# A minibinder against a Lentisphaeria hydrolase

The surface covered on this Lentisphaeria hydrolase consisted mainly of its N-terminal stretch, a loop rich in lysine and phenylalanine that led into an exposed strand, together with a patch near the C-terminus. An 86-residue minibinder met this surface chiefly through its first and sixth strands.

Target sequence: MKNFFKKKNANPITVDIPIRPLTIAIDFDGTCVEHKYPDIGKEMPGASQTLRSLALREHRLILWTCREDFPDNPEAQYLSEAIQWFKEREIPLAGINKVPVEFDFRGEVGGRKPVFDMVIDDTNFGGFPGWPTIHYTLTGMPLI

Starting binder: SEEEIYFQPGVEVEREGNLLIITIRVTVLDEDGEELAVYDFEFTVNIGEEKIHRVELPYPEAVLEVRLEASEDFLTVTVREIEEEQ

The predicted pose of the binder on its target:
């Protein structure tokens, strides 16, 4: 999605901005950071800045990751390491591999499949558009 | 070429009940992406409504059309340059 257009060319820019808080599933490896599991790879360009912008707009960010903690191995606390990555970057999470009941339309019954409005994952069928595109699409503002 | 000028619209939205308060920020860029000017325009639209506005820029001289369409879930903003009337 382009966020600019040339003068004297009447090609429009159209943006569809959410006007209610969304519950958004956020993958970690390959999405927020480069693939390096079980280690944490380099931050993908614009990831933490975009995630903070989404949280500031009251979107509920749900960490949706295959990482787990292995209780009998102190060196294999891979989920906790990912959670720390978000904490160090001041990215509030509304849930870890789970959507809080207040954002689940099924109420207390719930279910195994979480209720997300959107999933951001490098393995999504359409591919990963990149954080600058995600930022502009969801906030209406260019990143940087 | 120094003659190439681009418009980069940004949109901020604040919701107060059924009313959307929208700030459209038009950043004017050269071909290298350097900022030449910035303009802010404020509009309102109620959810379920559509509004069309024209705004004039003194530099570069231009008229932009801003279309606002509000649904319960999304605000759709369309920005384009239109020809000035003689």

All structures and binding outcomes described here were computed, and none was measured. Each design was made from the best binder so far, called the parent, and compared with it. Mutations always refer to the binder.

## P9→Q, L75→K and R80→E

Binder P9 rested on target I13 and hydrogen-bonded through its backbone to target Y136. On the sixth strand, L75 paired with the backbone of target I17, and R80 lay against target P12. With all three swapped, the binder ended up far weaker in prediction. No reliable pose emerged, so the loss could not be traced to particular contacts, and the parent was kept.

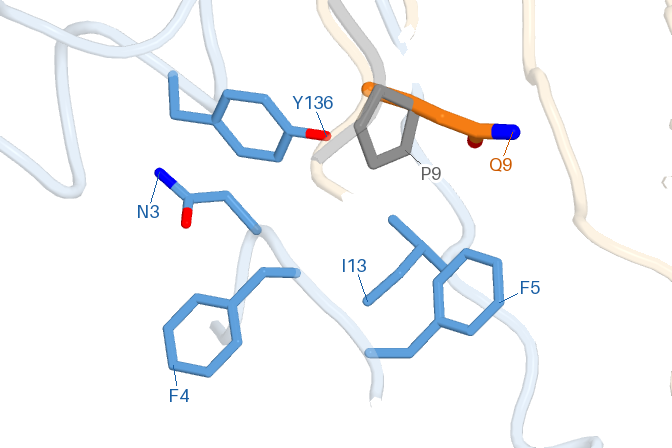
P9→Q laid onto the parent's pose near target N3, F4, F5, I13 and Y136, with the old side chain gray, the new one orange and target residues blue. Dashes in these pictures mark polar contacts in a single prediction; the discussion ignores those that don't recur across predictions.

## E72→M

In a binder loop, E72 only grazed target I19. The variant was predicted to bind about as well as the parent and was not retained. Methionine remained just as peripheral, which probably explained the indifference, although binder V77 gained contact with target V15.

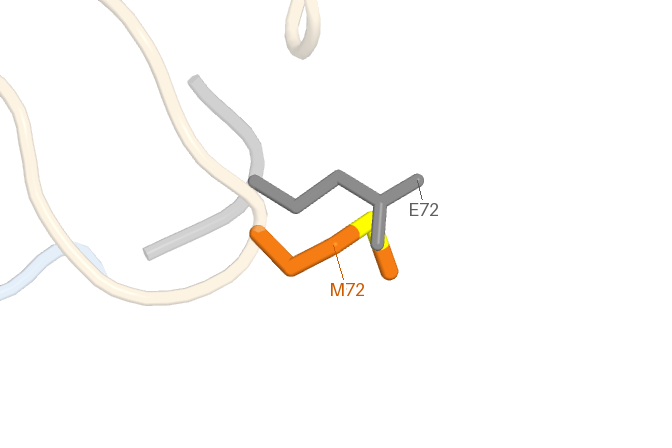
E72→M, with no target residue close enough to draw.

## I5→Q, V11→E and L64→I

Binder I5, in a loop, held target K7 by packing and a backbone hydrogen bond. First-strand V11 touched target I17 and bonded to the backbone of target G140, while fifth-strand L64 brushed target F5. Against the parent, these mutations were predicted to leave a far poorer binder, and they were dropped.

The pose shifted, positions 5 and 64 had no stable contact, and E11 lost the backbone bond. A carboxylate beside target I17 was plausibly costly, but its effect was not isolated.

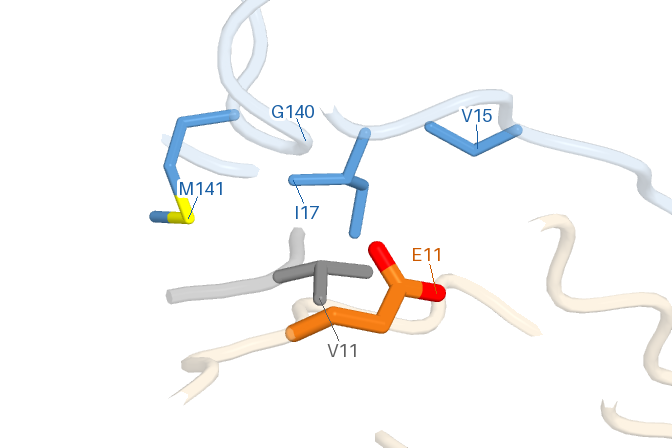
V11→E beside target V15, I17, G140 and M141.

## R80→F

Binder R80 leaned on target P12 from the sixth strand. Applied to the parent, phenylalanine was neutral for modelled binding and was not kept. It met the same proline, suggesting that this contact needed no positive charge.

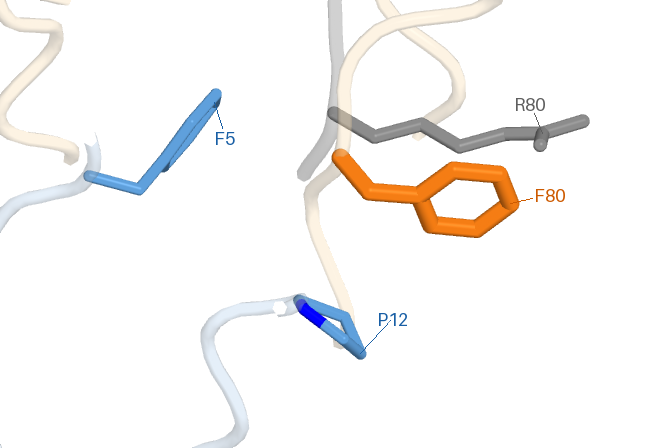
R80→F near target F5 and P12.

## I5→F, S71→Y and L75→Y

Binder I5 engaged target K7, loop residue S71 skimmed target I19, and L75 paired with target I17. The predicted outcome for target engagement was a large loss, and the parent stood.

Both loop replacements preserved the earlier contacts. Binder Y75 kept its backbone bond and added packing against target I17 and I19, but neighbouring F74 lost target P18. The larger ring may have disturbed the strand's fit, though any of the three mutations could have contributed.

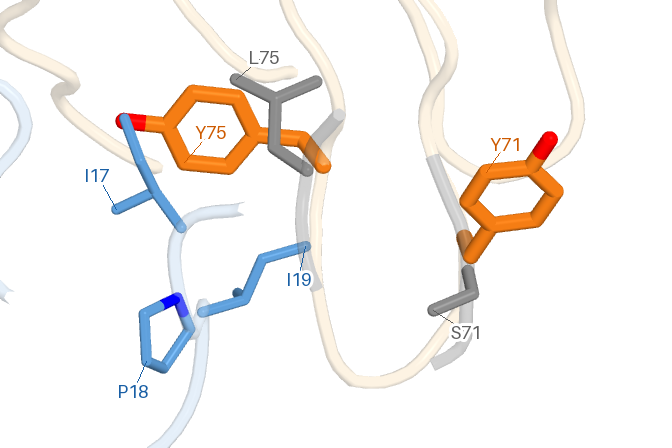
L75→Y and S71→Y with target I17, P18 and I19.

## V11→Y

Binder V11 sat against target I17 while bonding to the backbone of target G140. With tyrosine, predicted binding moved downward, so valine stayed. The ring reached target V15, I17, Y136 and G140, and the bond survived, but binder Q8 lost target P142. Despite its extra contacts, tyrosine was perhaps too bulky for this site.

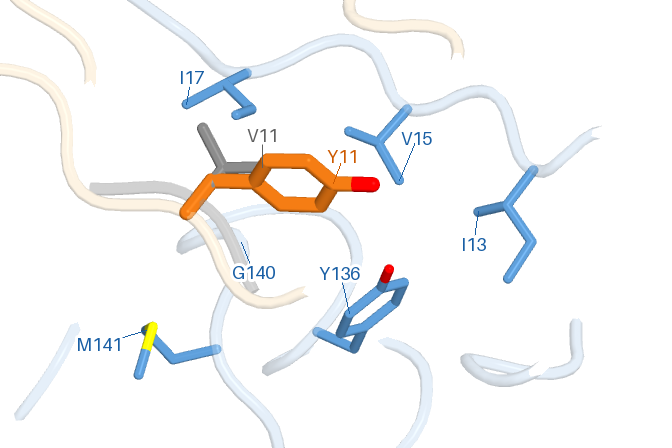
V11→Y among target I13, V15, I17, Y136, G140 and M141.

## Y6→V, R15→D and T76→H

On the binder's first strand, Y6 covered target F4, F5 and K6, and R15 grazed target I19. Sixth-strand T76 hydrogen-bonded to target D16. These swaps produced a far weaker binder in the model and were discarded.

Histidine preserved the hydrogen bond, but binder V6 and D15 made no lasting contact. The pose moved, breaking bonds to target K6 and K7. Removing the aromatic ring may have loosened the target's N-terminal loop, although that mutation was never tried alone.

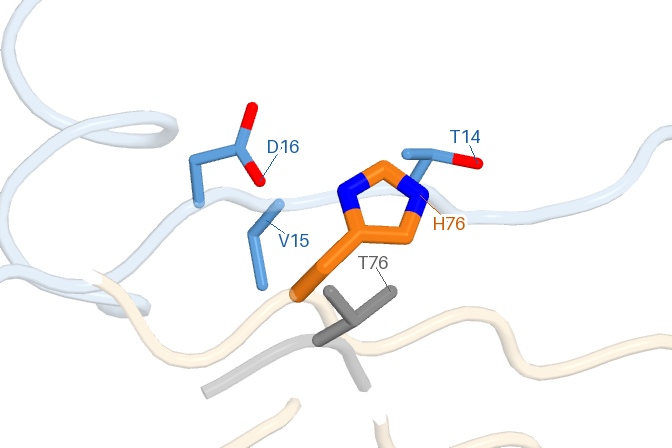
T76→H opposite target T14, V15 and D16.

## A62→P

Binder A62, on the fifth strand, scarcely reached target K7. The proline variant was predicted to bind more avidly and became the parent.

Proline itself made no persistent contact. Elsewhere, binder P9 and L64 settled against target F5 as binder Y6 and F7 ceased packing there. Binder F74 reached target L22, and binder I5 lost its backbone bond to target K7. Proline restricts backbone motion, so the benefit may have come indirectly, through a reseating of the interface.

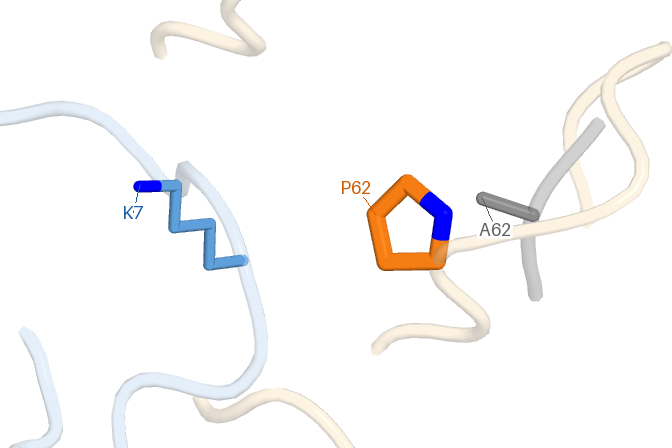
A62→P near target K7.

## I22→V, E69→I and R80→E

Binder I22 and E69, on the second and fifth strands, had no stable target contact, whereas R80 touched target P12. The mutations were predicted to leave binding essentially unchanged and were not adopted. The first two positions stayed out of contact and glutamate still met the proline, which probably explained the result, though binder Q8 lost its packing against target N3.

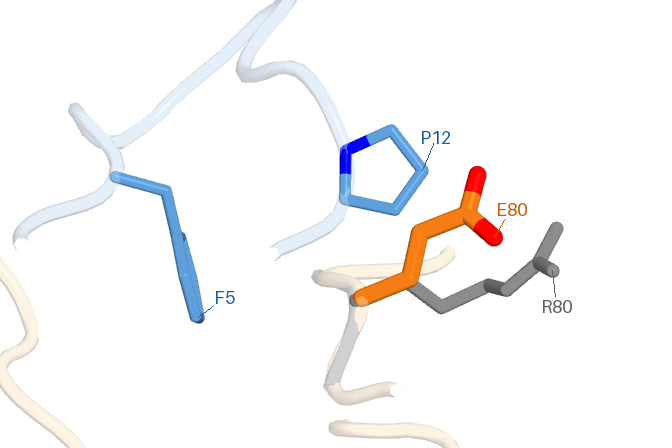
R80→E near target F5 and P12.

## E4→D

Binder E4, in the opening loop, formed a salt bridge with target K6. Shortening it to aspartate disfavored modelled binding, so glutamate remained. Aspartate hardly reached the lysine, and nearby contacts rearranged, with binder P9 and L64 leaving target F5. The charge apparently needed glutamate's extra methylene to reach its partner.

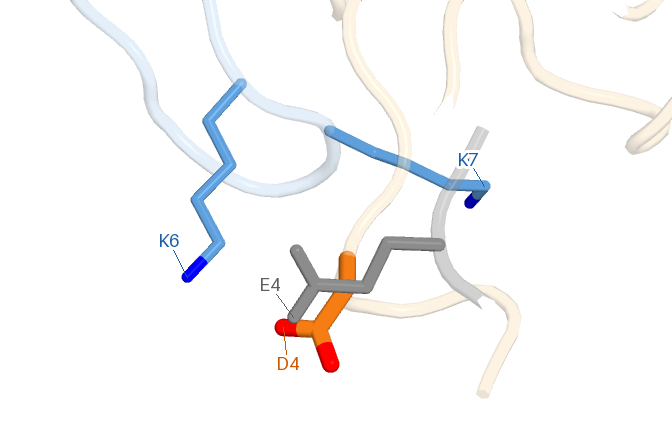
E4→D beside target K6 and K7.

## V11→A, L20→K and T78→V

In this parent, V11 touched target V15 and I17, second-strand L20 covered target I19, and sixth-strand T78 skimmed target P12, I13 and T14. The computed outcome was a large loss of binding, and the mutations were set aside.

In a shifted pose, binder V78 met target T14, but binder A11 kept only its backbone bond and K20 merely grazed target I19. Stripping two hydrophobic contacts was a likely cause, with their shares unresolved.

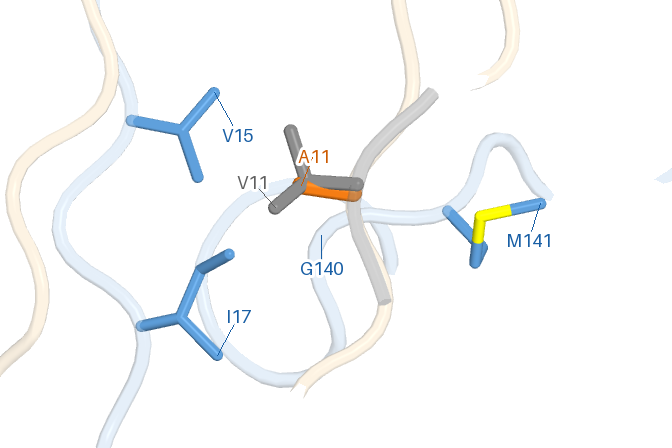
V11→A with target V15, I17, G140 and M141.

## Q8→M

First-strand Q8 hydrogen-bonded to target N3 and also touched target P142. With methionine, predicted binding moved neither up nor down appreciably, and the parent was retained. Only the proline contact survived, suggesting that the polar interaction contributed little.

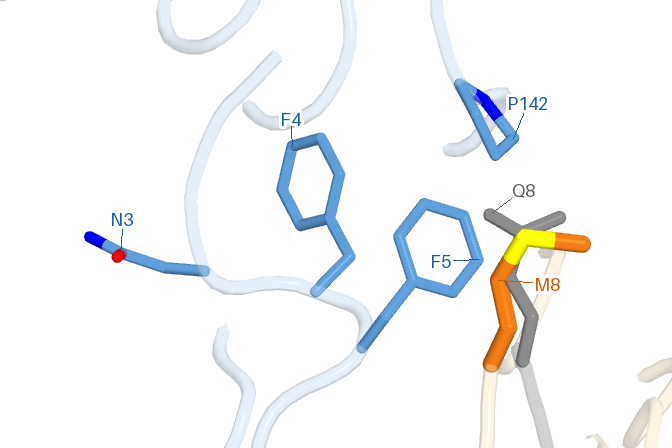
Q8→M near target N3, F4, F5 and P142.

## V11→I

Binder V11 nestled against target V15 and I17. With isoleucine swapped in, the modelled design bound much like the parent, which was kept. The packing and the backbone bond to target G140 persisted, although binder Q8 let go of target N3. A similar β-branched hydrocarbon seemed to suit the site equally well.

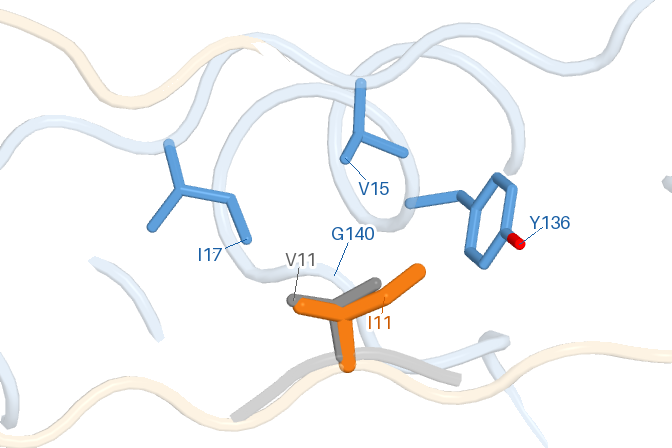
V11→I among target V15, I17, Y136 and G140.

## E3→D, G10→Q and R80→E

Binder E3, in the opening loop, had no regular partner. First-strand G10 brushed target G140 and M141, and R80 lay on target P12. This variant was expected to bind more avidly than the parent, and all three mutations were carried forward.

Binder Q10 now packed against target M141 and P142, while positions 3 and 80 behaved as before. Binder Q8 and R15 each lost a hydrogen bond. Adding a side chain at position 10 offered a plausible explanation, but no design separated it from its companions.

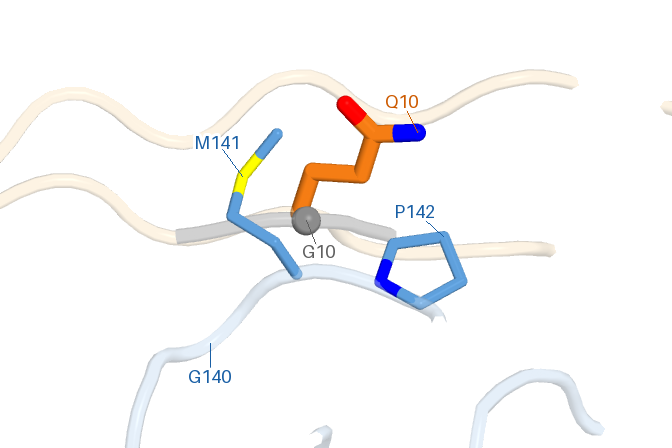
G10→Q beside target G140, M141 and P142.

## E80→V

The binder's new E80 rested on target P12. Against the parent, valine was predicted to leave binding about the same, and it was not taken up. It kept that contact and added target A10, consistent with a position tolerant of varied chemistry.

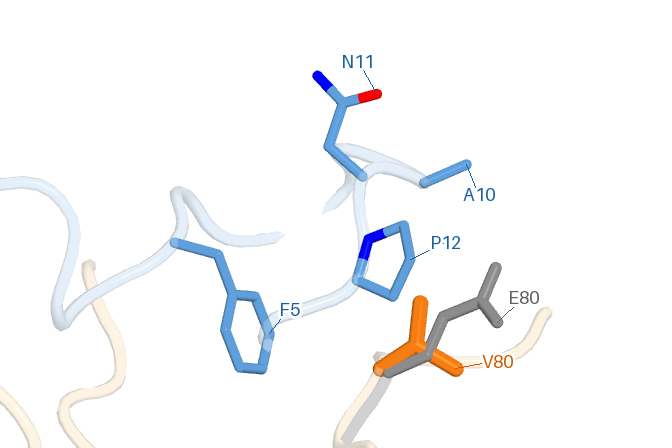
E80→V near target F5, A10, N11 and P12.

## F74→L

Sixth-strand F74 spanned target D16, P18, L22 and M118. Leucine strongly disfavored predicted binding and was rejected. It retained target D16 and P18 but missed the other two, suggesting that hydrophobicity was insufficient without the ring's reach.

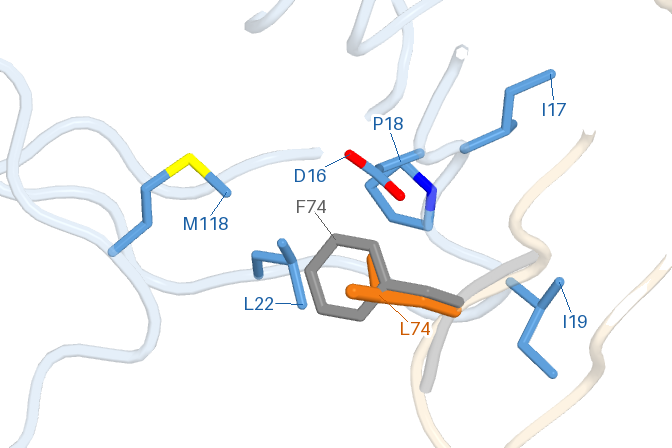
F74→L with target D16, I17, P18, I19, L22 and M118.

## The resulting binder and the target's preferences

The best design carried E3→D, G10→Q, A62→P and R80→E. It had a confidently modelled interface and was predicted to bind far better than the starting binder.

Final binder: SEDEIYFQPQVEVEREGNLLIITIRVTVLDEDGEELAVYDFEFTVNIGEEKIHRVELPYPEPVLEVRLEASEDFLTVTVEEIEEEQ

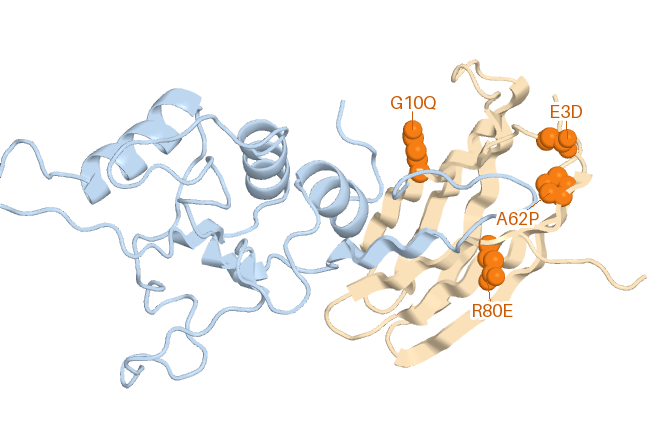
The final complex, with the target pale blue, the binder pale orange and side chains differing from the start as orange spheres.

The predictions favored a binder built on backbone pairing: D73, L75, V77 and V79 bonded to target I19, I17, V15 and I13, while binder F7 and V11 bonded to target F5 and G140. On that framework they favored phenylalanine over leucine at binder position 74, valine or isoleucine over tyrosine at 11, glutamate over aspartate at 4, and proline over alanine at 62. Glutamine at 10 belonged to a favorable combination, and positions 8, 72 and 80 tolerated change.

Combined mutations argued, less conclusively, for keeping tyrosine at binder position 6 and leucine at 20 and 75, and against placing charges beside target I17 and I19. Throughout, a side chain's fit seemed to matter more than how much of the target it touched.